A tryptophan sits at one end of a largely hydrophobic helical surface on bacterial methylglyoxal synthase, and that surface is where our nanobody is modelled to bind. All structures and outcomes here are computer predictions, and none is an experimental measurement.

Target sequence: MKILIVTHDEVKPWQVKKLRRLFEPEEIKAVFSSSSSGVSTDIIEDQILQGGAVAFTHPDKDWLGVAVAVLNTAMSGKGMVLAFSGKKIIKITNGVISKH

Starting nanobody: QVQLQESGGGLVQAGGSLRLSCVASGRYSSSNIMVWFRQAPGKERKFVAAITREGTHYAESVKGRFTISRDNAKNTVHLQMNSLKPEDTAVYYCHSFDPEYMEFYWGKGTQVTVSS

The two are predicted to dock like this:
């Protein structure tokens, strides 16, 4: 599994170590999300549709990205969304969008 | 719970316009993210436009042609679609994300067909 980190500042070493320990990813990359431009929804969608994970270091600053990522996991059955909450990671897969 | 109902789809000639509406009922909040997706025949459902508390966002393929807006008094989100192309033919879905409860809500879709 490949992980794409969406971040607003430098990714902390402990975040990378935690992702490696929990998921044993083939690859970890990062993209910068700015308050003025955010991150491209195409990049997020492509990562999920390829079966990868998108990890948000600041989900509260990227709720659009989170929404797009989670919706794509539910609609495709592929990929995973990871949201850092303090020292913890919230994992979101198809199961978050099961029933209304 | 939130229920979403799309309307405004139909058949239109290339270069024409349509206005989609999505009415939310139930436990709706203006802090919800409202998102339009579309699914062309045989393709994956793809992001079109969103409105958040921070503003509006568009896929590159629709920038300058589509406009998303929200009427919070009526719990309604609109997608104004101008300069329509045959490539815009799809079922358009309105979805909502409530970040407070981490809940997603699904519209049933409305068909848009753009003839050449």
């Amino acid at each position: 599994m490949k992980i794409l980190i969406v971040t607003h500042d430098e990714v902390k070493p402990w975040q990378v170590k935690k992702l490696r320990r929990l998921f044993e990813p083939e690859e970890i990359k990062a993209v910068f999300s700015s308050s003025s431009s955010g991150v491209s929804t195409d990049i997020i969608e492509d990562q999920i549709l390829q079966g990868g994970a998108v990890a948000f270091t600041h989900p509260d600053k990227d709720w659009l990205g989170v929404a797009v990522a989670v919706l794509n996991t539910a609609m495709s059955g592929k990929g995973m969304v990871l949201a850092f909450s303090g020292k913890k990671i919230i994992k979101i897969t198809n199961g978050v969008i099961s029933k209304h | 719970q939130v229920q979403l109902q799309e309307s405004g789809g139909g058949l239109v000639q290339a270069g024409g316009s349509l206005r989609l509406s999505c009415v939310a009922s139930g436990r709706y909040s203006s802090s919800n993210i409202m998102v339009w997706f579309r699914q062309a025949p045989g393709k994956e459902r793809k992001f079109v436009a969103a409105i958040t508390r921070e503003g509006t966002h568009y896929a590159e393929s629709v920038k300058g042609r589509f406009t998303i807006s929200r009427d919070n008094a009526k719990n309604t989100v609109h997608l104004q679609m101008n300069s329509l192309k045959p490539e815009d033919t799809a079922v358009y879905y309105c979805h909502s994300f409530d970040p407070e409860y981490m809940e997603f809500y699904w519209g049933k879709g409305t068909q848009v067909t753009v003839s050449s």

Numbering runs sequentially along each chain, without an antibody scheme. The tryptophan is target Trp63, and its helix continues through Leu64, Val66, Ala67, Val70, Leu71 and Met75. The nanobody covers this stretch with its CDR loops and framework. Each round edits the parent sequence, meaning the best design so far.

## Round 1: A50Y, H57L, P99M

In CDR2, binder Ala50 grazes target Leu64 and binder His57 rests against it, while Pro99 in CDR3 meets target Trp63. With all three replaced, the design ranks far lower. No reliable pose emerges, and the blame cannot be assigned to one edit.

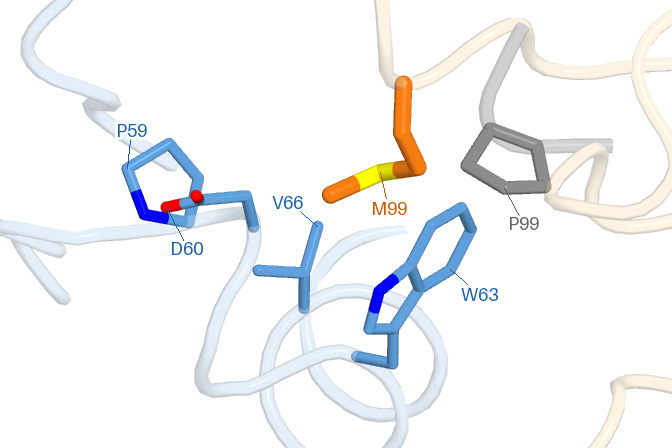
P99M near target Pro59, Asp60, Trp63 and Val66, with the old side chain gray, the new one orange and target residues blue. Here and below, any dashes link polar atoms that lie close in one sampled model; a bond that most other predictions lack is treated as absent in the text.

## Round 2: F97Y, P99Y, Y105S

Binder Phe97 lies against target Trp63, Val66 and Ala67. Binder Pro99 shares that tryptophan, and binder Tyr105 has no lasting contact. Together, the edits are predicted to destabilize the complex. The pose is too uncertain to show why.

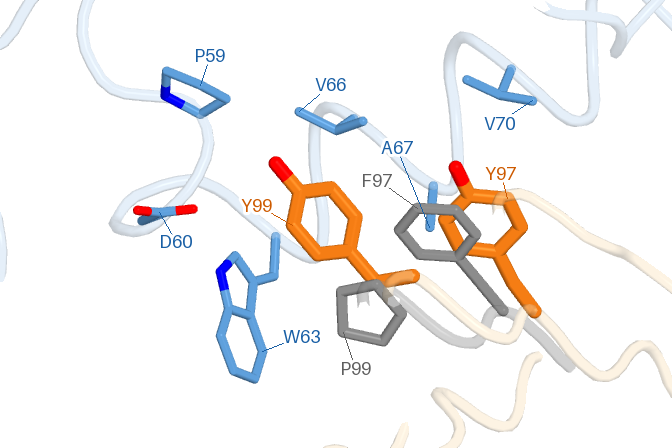
F97Y and P99Y near target Pro59, Asp60, Trp63, Val66, Ala67 and Val70.

## Round 3: T52D

Thr52 in CDR2 only brushes target Leu64. The edit is predicted to be harmless but brings no gain, so the parent sequence stays. Aspartate makes the same glancing contact, although binder Ile33 loses that leucine. This position is probably peripheral enough to tolerate a charge.

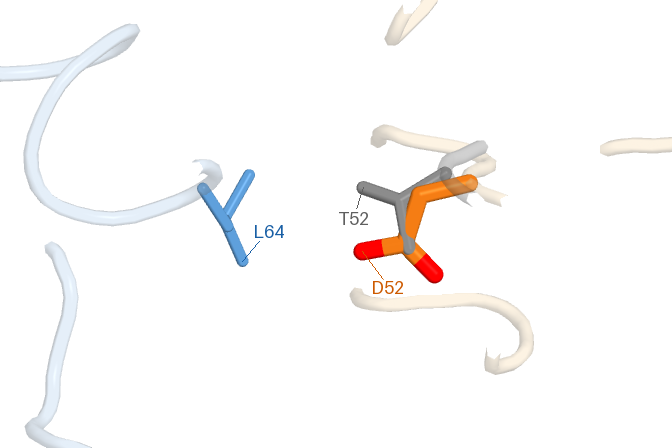
T52D beside target Leu64.

## Round 4: F97Y

This edit adds one hydroxyl to the binder ring that touches target Trp63, Val66 and Ala67. Computed binding goes down sharply, leaving no dependable pose. The hydroxyl may not fit, or may be buried without a hydrogen-bond partner.

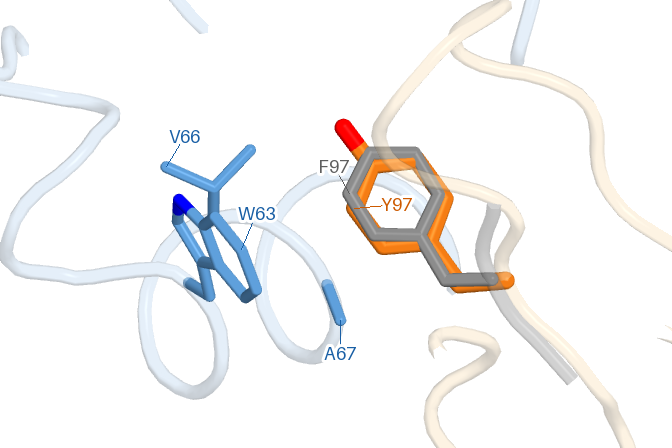
F97Y beside target Trp63, Val66 and Ala67.

## Round 5: M102W

Met102 in CDR3 touches only target Trp63. Tryptophan here is predicted to stabilize the complex, and it enters the parent sequence. It keeps that contact and adds target Pro59, Val66, Ala83, Ile90 and Ile92. The broad indole ring seems to fill a hydrophobic hollow between helix and strands.

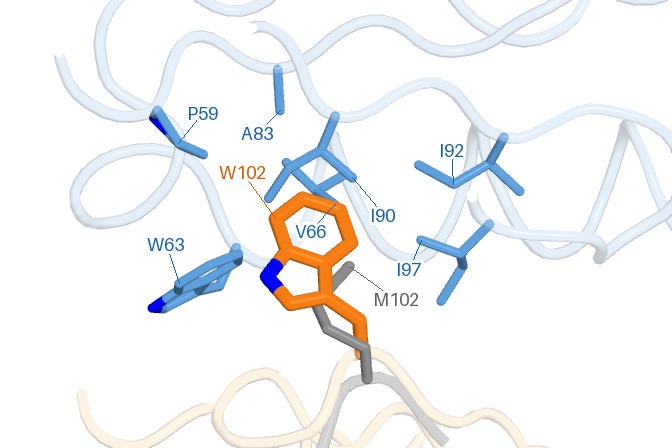
M102W among target Pro59, Trp63, Val66, Ala83, Ile90, Ile92 and Ile97.

## Round 6: W102I

Isoleucine replaces the binder tryptophan that now spans the target's helix and strands. This variant is predicted to bind far more weakly. The new side chain just skims target Ile92, suggesting that the position needs reach as well as hydrophobicity.

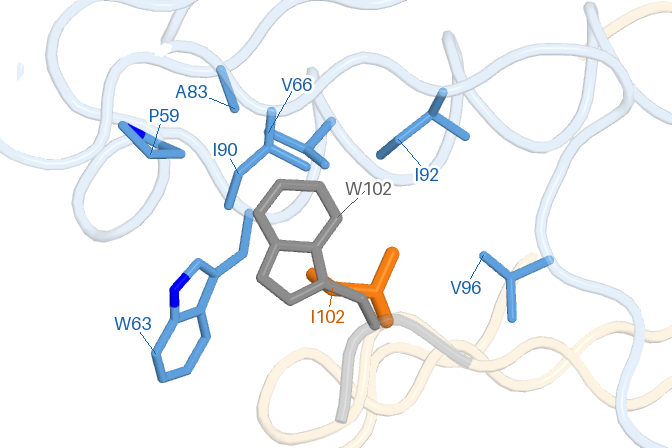
W102I among target Pro59, Trp63, Val66, Ala83, Ile90 and Ile92.

## Round 7: T52D, F97H, P99G

Binder Thr52 lies at the edge of target Leu64, while binder Phe97 and Pro99 both lean on target Trp63. The combination is predicted to be very harmful, and the nanobody cannot be placed with confidence. Since T52D is tolerated in round 3, suspicion falls on the polar histidine or the flexible glycine, though neither is tested alone.

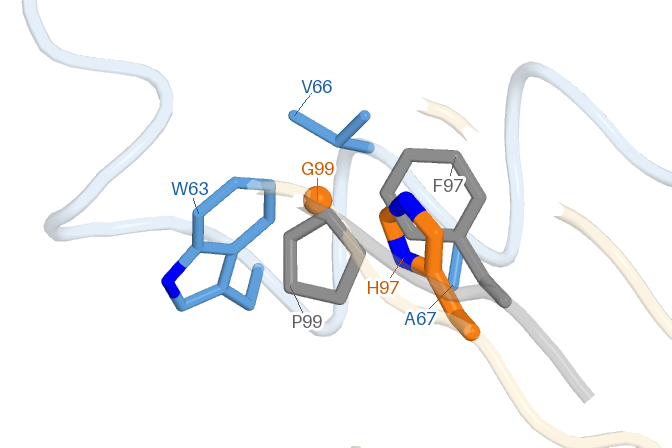
F97H and P99G beside target Trp63, Val66 and Ala67.

## Round 8: V35T

Val35 in CDR1 sits against target Leu71, and threonine swaps one of its methyl groups for a hydroxyl. The design ranks lower. Binder Thr35 holds no consistent contact, and binder Phe37 trades target Met75 for Val68. With shape nearly unchanged, polarity is the likely cost.

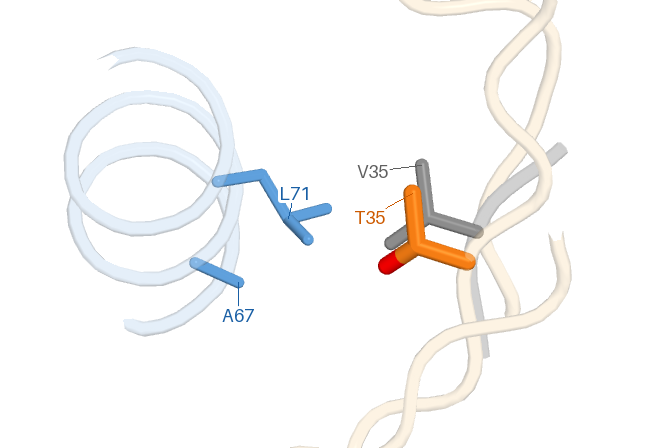
V35T beside target Ala67 and Leu71.

## Round 9: H95V, Y101M, W102M

In CDR3, His95 touches target Leu71, Tyr101 has no regular partner, and Trp102 occupies the hollow. Computed binding goes down. Binder Val95 keeps the leucine and Met101 stays unengaged, but Met102 reaches only target Trp63 and Val66. The salt bridge from binder Lys46 to target Asp46 also disappears. Losing the indole plausibly contributes, although this round cannot separate the edits.

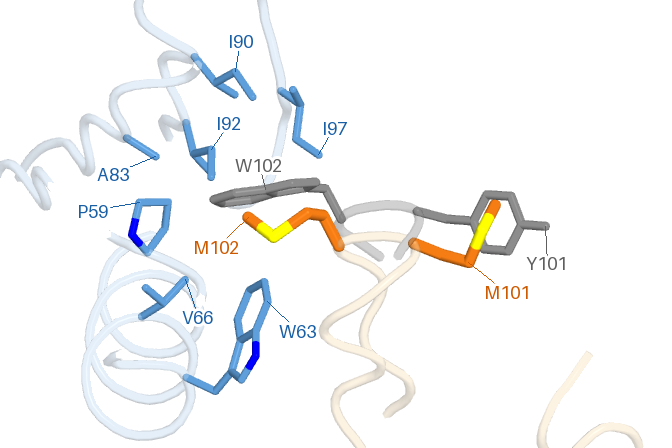
W102M and Y101M with target Pro59, Trp63, Val66, Ala83, Ile90 and Ile92.

## Round 10: F104L

Phe104 in CDR3 contacts target Val70, Leu71, Ala74 and Gly95. The leucine variant is predicted to bind much more tightly and becomes the parent sequence. It retains those partners except Ala74, so the contacts alone do not explain the gain. Perhaps a smaller, branched side chain settles against the helix with less strain.

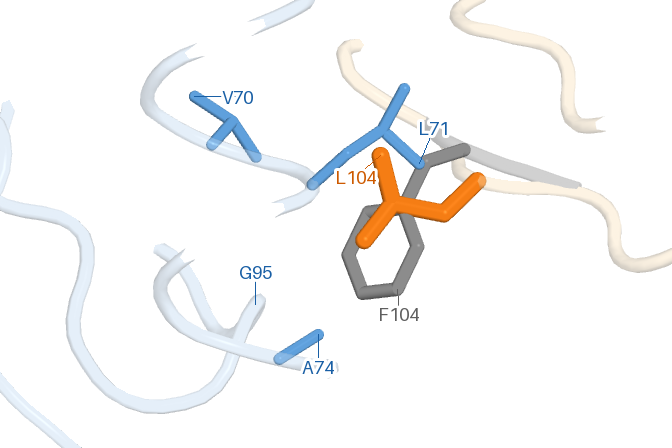
F104L beside target Val70, Leu71, Ala74 and Gly95.

## Round 11: I33V, T52D, F97M

Binder Ile33 meets target Trp63 and Ala67, binder Thr52 grazes target Leu64, and binder Phe97 covers target Trp63, Val66 and Ala67. The set is predicted to be helpful, and all three edits carry forward.

Binder Val33 and Asp52 now press on target Leu64, and binder Met97 extends to target Val70. Hydrogen bonds appear from binder His57 to target Thr41 and, through backbone, between binder Glu60 and target Asp42. The interface may be seating better overall, but this round credits no single edit.

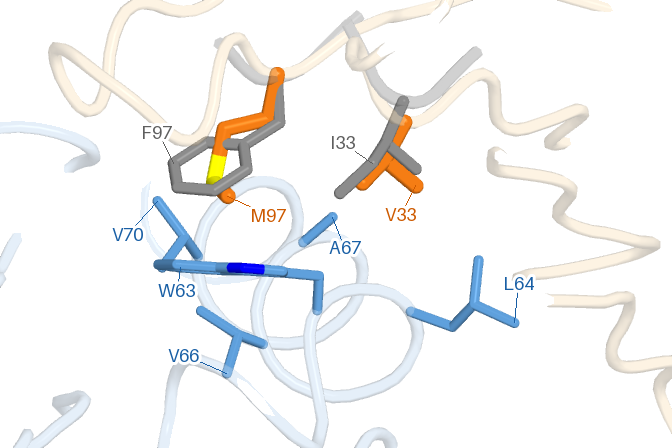
F97M and I33V along target Trp63, Leu64, Val66, Ala67 and Val70.

## Round 12: A50I

Binder Ala50 lightly touches target Leu64 and Val68. Enlarging it is predicted to destabilize the complex severely. Isoleucine makes firmer contact with Leu64, but binder His57 loses its hydrogen bond to target Thr41. The added bulk may nudge the neighbouring surfaces out of alignment.

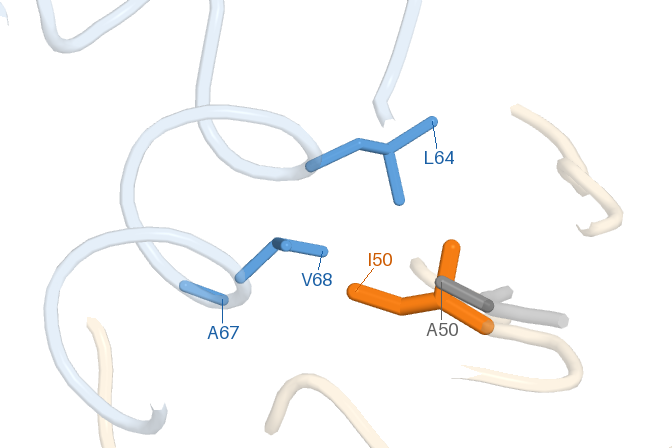
A50I beside target Leu64, Ala67 and Val68.

## Round 13: M97F

Binder Met97, lying across target Trp63, Val66, Ala67 and Val70, reverts to phenylalanine. The reversion ranks lower. Both this residue and binder Trp102 lose target Val70, and the hydrogen bond to target Thr41 goes. Methionine therefore matters in this background, probably because a flexible nonpolar chain follows the helix better than a rigid ring.

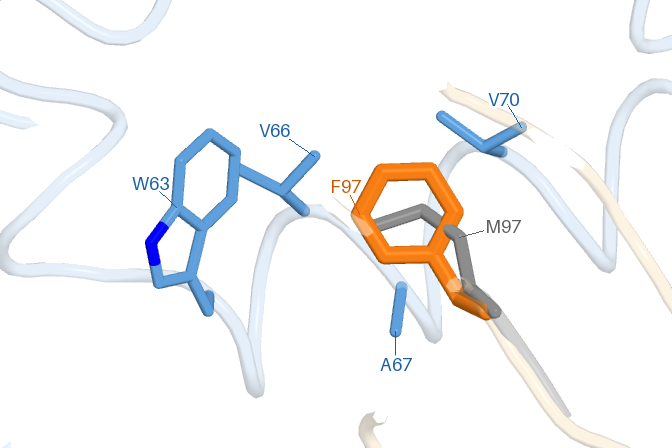
M97F beside target Trp63, Val66, Ala67 and Val70.

## Round 14: P99L

Binder Pro99 rests on target Trp63. With leucine in its place, computed binding goes down steeply. Leucine actually adds target Val66, but contacts shift elsewhere: binder Val33 leaves target Leu64, and binder Glu44 loses its salt bridge to target Lys78. Proline restricts the backbone, so its value may lie in shaping CDR3.

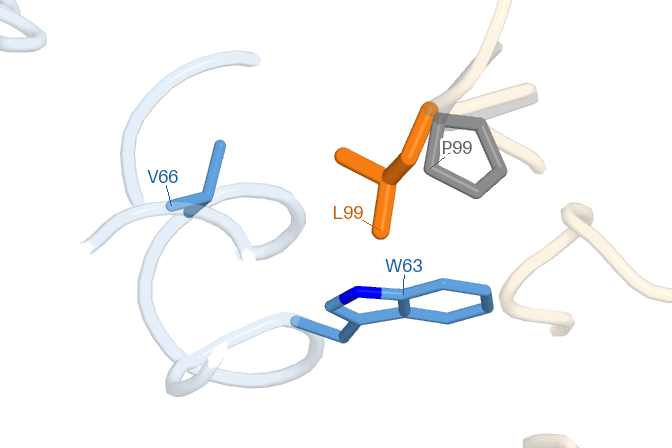
P99L beside target Trp63 and Val66.

## Round 15: L104N

Binder Leu104 nestles against target Val70, Leu71 and Gly95. Asparagine, similar in size but polar, is predicted to be very harmful. No trustworthy pose remains to inspect, but an amide would presumably shed water here and get little in return.

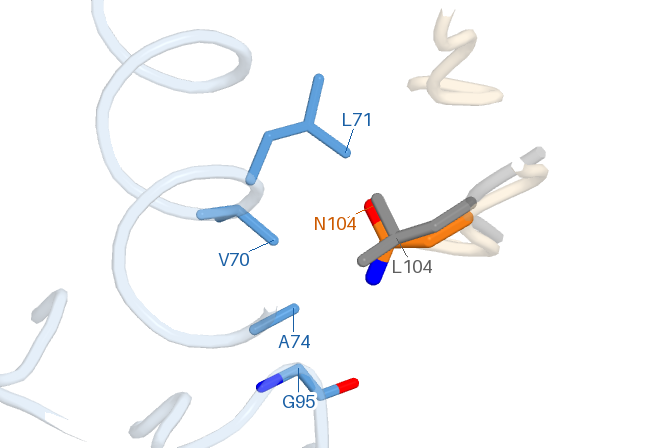
L104N beside target Val70, Leu71, Ala74 and Gly95.

## Round 16: I51Y

Ile51 in CDR2 makes only marginal contact with target Leu64. The tyrosine variant is predicted to bind more weakly. Its ring finds no stable partner on the target, and binder Asp52 loses its packing against that leucine. The effect may be indirect, through the shape of the loop.

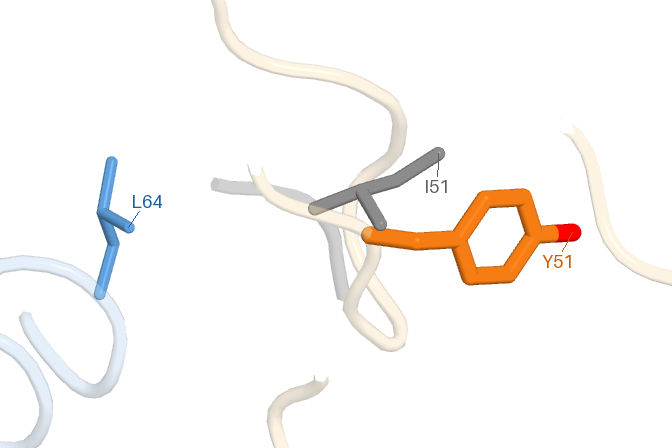
I51Y near target Leu64.

## Round 17: V33F

Val33 in CDR1 fits among target Trp63, Leu64 and Ala67. The edited design ranks far lower. Phenylalanine keeps the latter two but loses the tryptophan, and the hydrogen bond to target Thr41 breaks. Valine and isoleucine are both accommodated here, so the ring is probably too bulky.

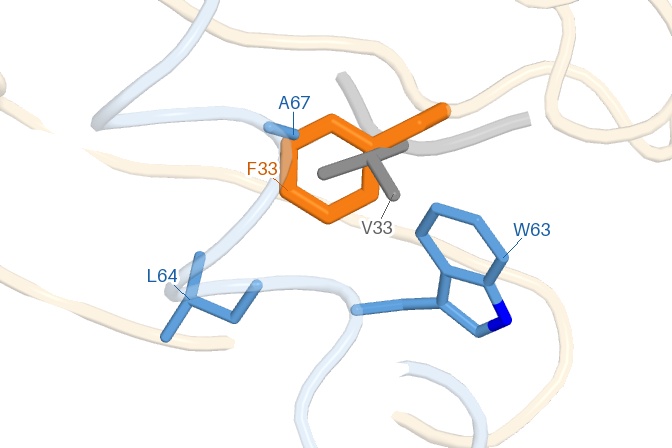
V33F beside target Trp63, Leu64 and Ala67.

## Round 18: W102M

Binder Trp102 now contacts target Trp63, Val66, Val70, Ala83, Ile92 and Ile97. Restoring methionine alone is predicted to destabilize the complex. Of those partners only Trp63 and Ile92 remain, supporting the inference that the hollow needs a broad side chain.

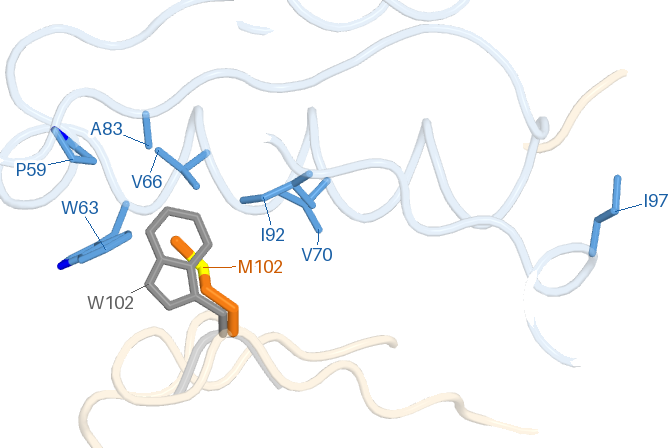
W102M among target Pro59, Trp63, Val66, Val70, Ala83, Ile92 and Ile97.

## The resulting design

The best design comes from round 11. It carries I33V, T52D, F97M, M102W and F104L, and ranks far higher than the start, with a confidently predicted interface.

Final sequence: QVQLQESGGGLVQAGGSLRLSCVASGRYSSSNVMVWFRQAPGKERKFVAAIDREGTHYAESVKGRFTISRDNAKNTVHLQMNSLKPEDTAVYYCHSMDPEYWELYWGKGTQVTVSS

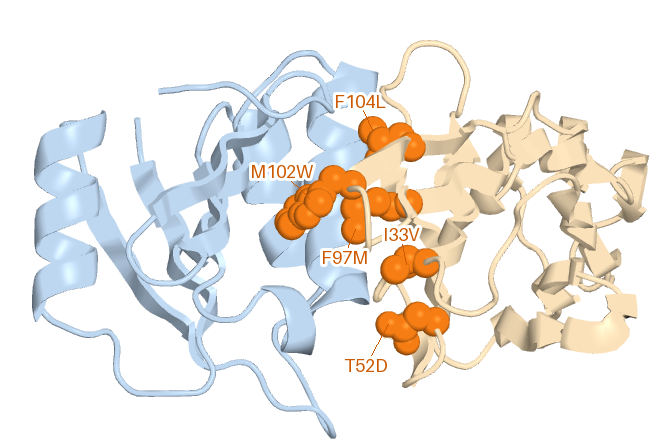
The whole final complex, with the target pale blue, the binder pale orange and side chains that differ from the start as orange spheres.

The predictions favor a nonpolar binder surface sized to each part of the target helix. In CDR3, that means a broad tryptophan at 102 reaching toward the strands, a flexible methionine at 97, a compact leucine at 104, and proline retained at 99. They also favor keeping binder positions 33, 35 and 50 small and aliphatic, with isoleucine at 51, while 52 tolerates a charge.

Binder framework residues Phe37, Phe47 and Trp106 supply further modelled packing, and binder Glu44 and Lys46 pair with target Lys78 and Asp46 respectively, though no edit tests them. The predictions argue against adding polar groups at binder positions 35, 97 and 104, adding bulk at 33 and 50, or shrinking 102. Extra contact appears useful only when the rest of the interface can accommodate it.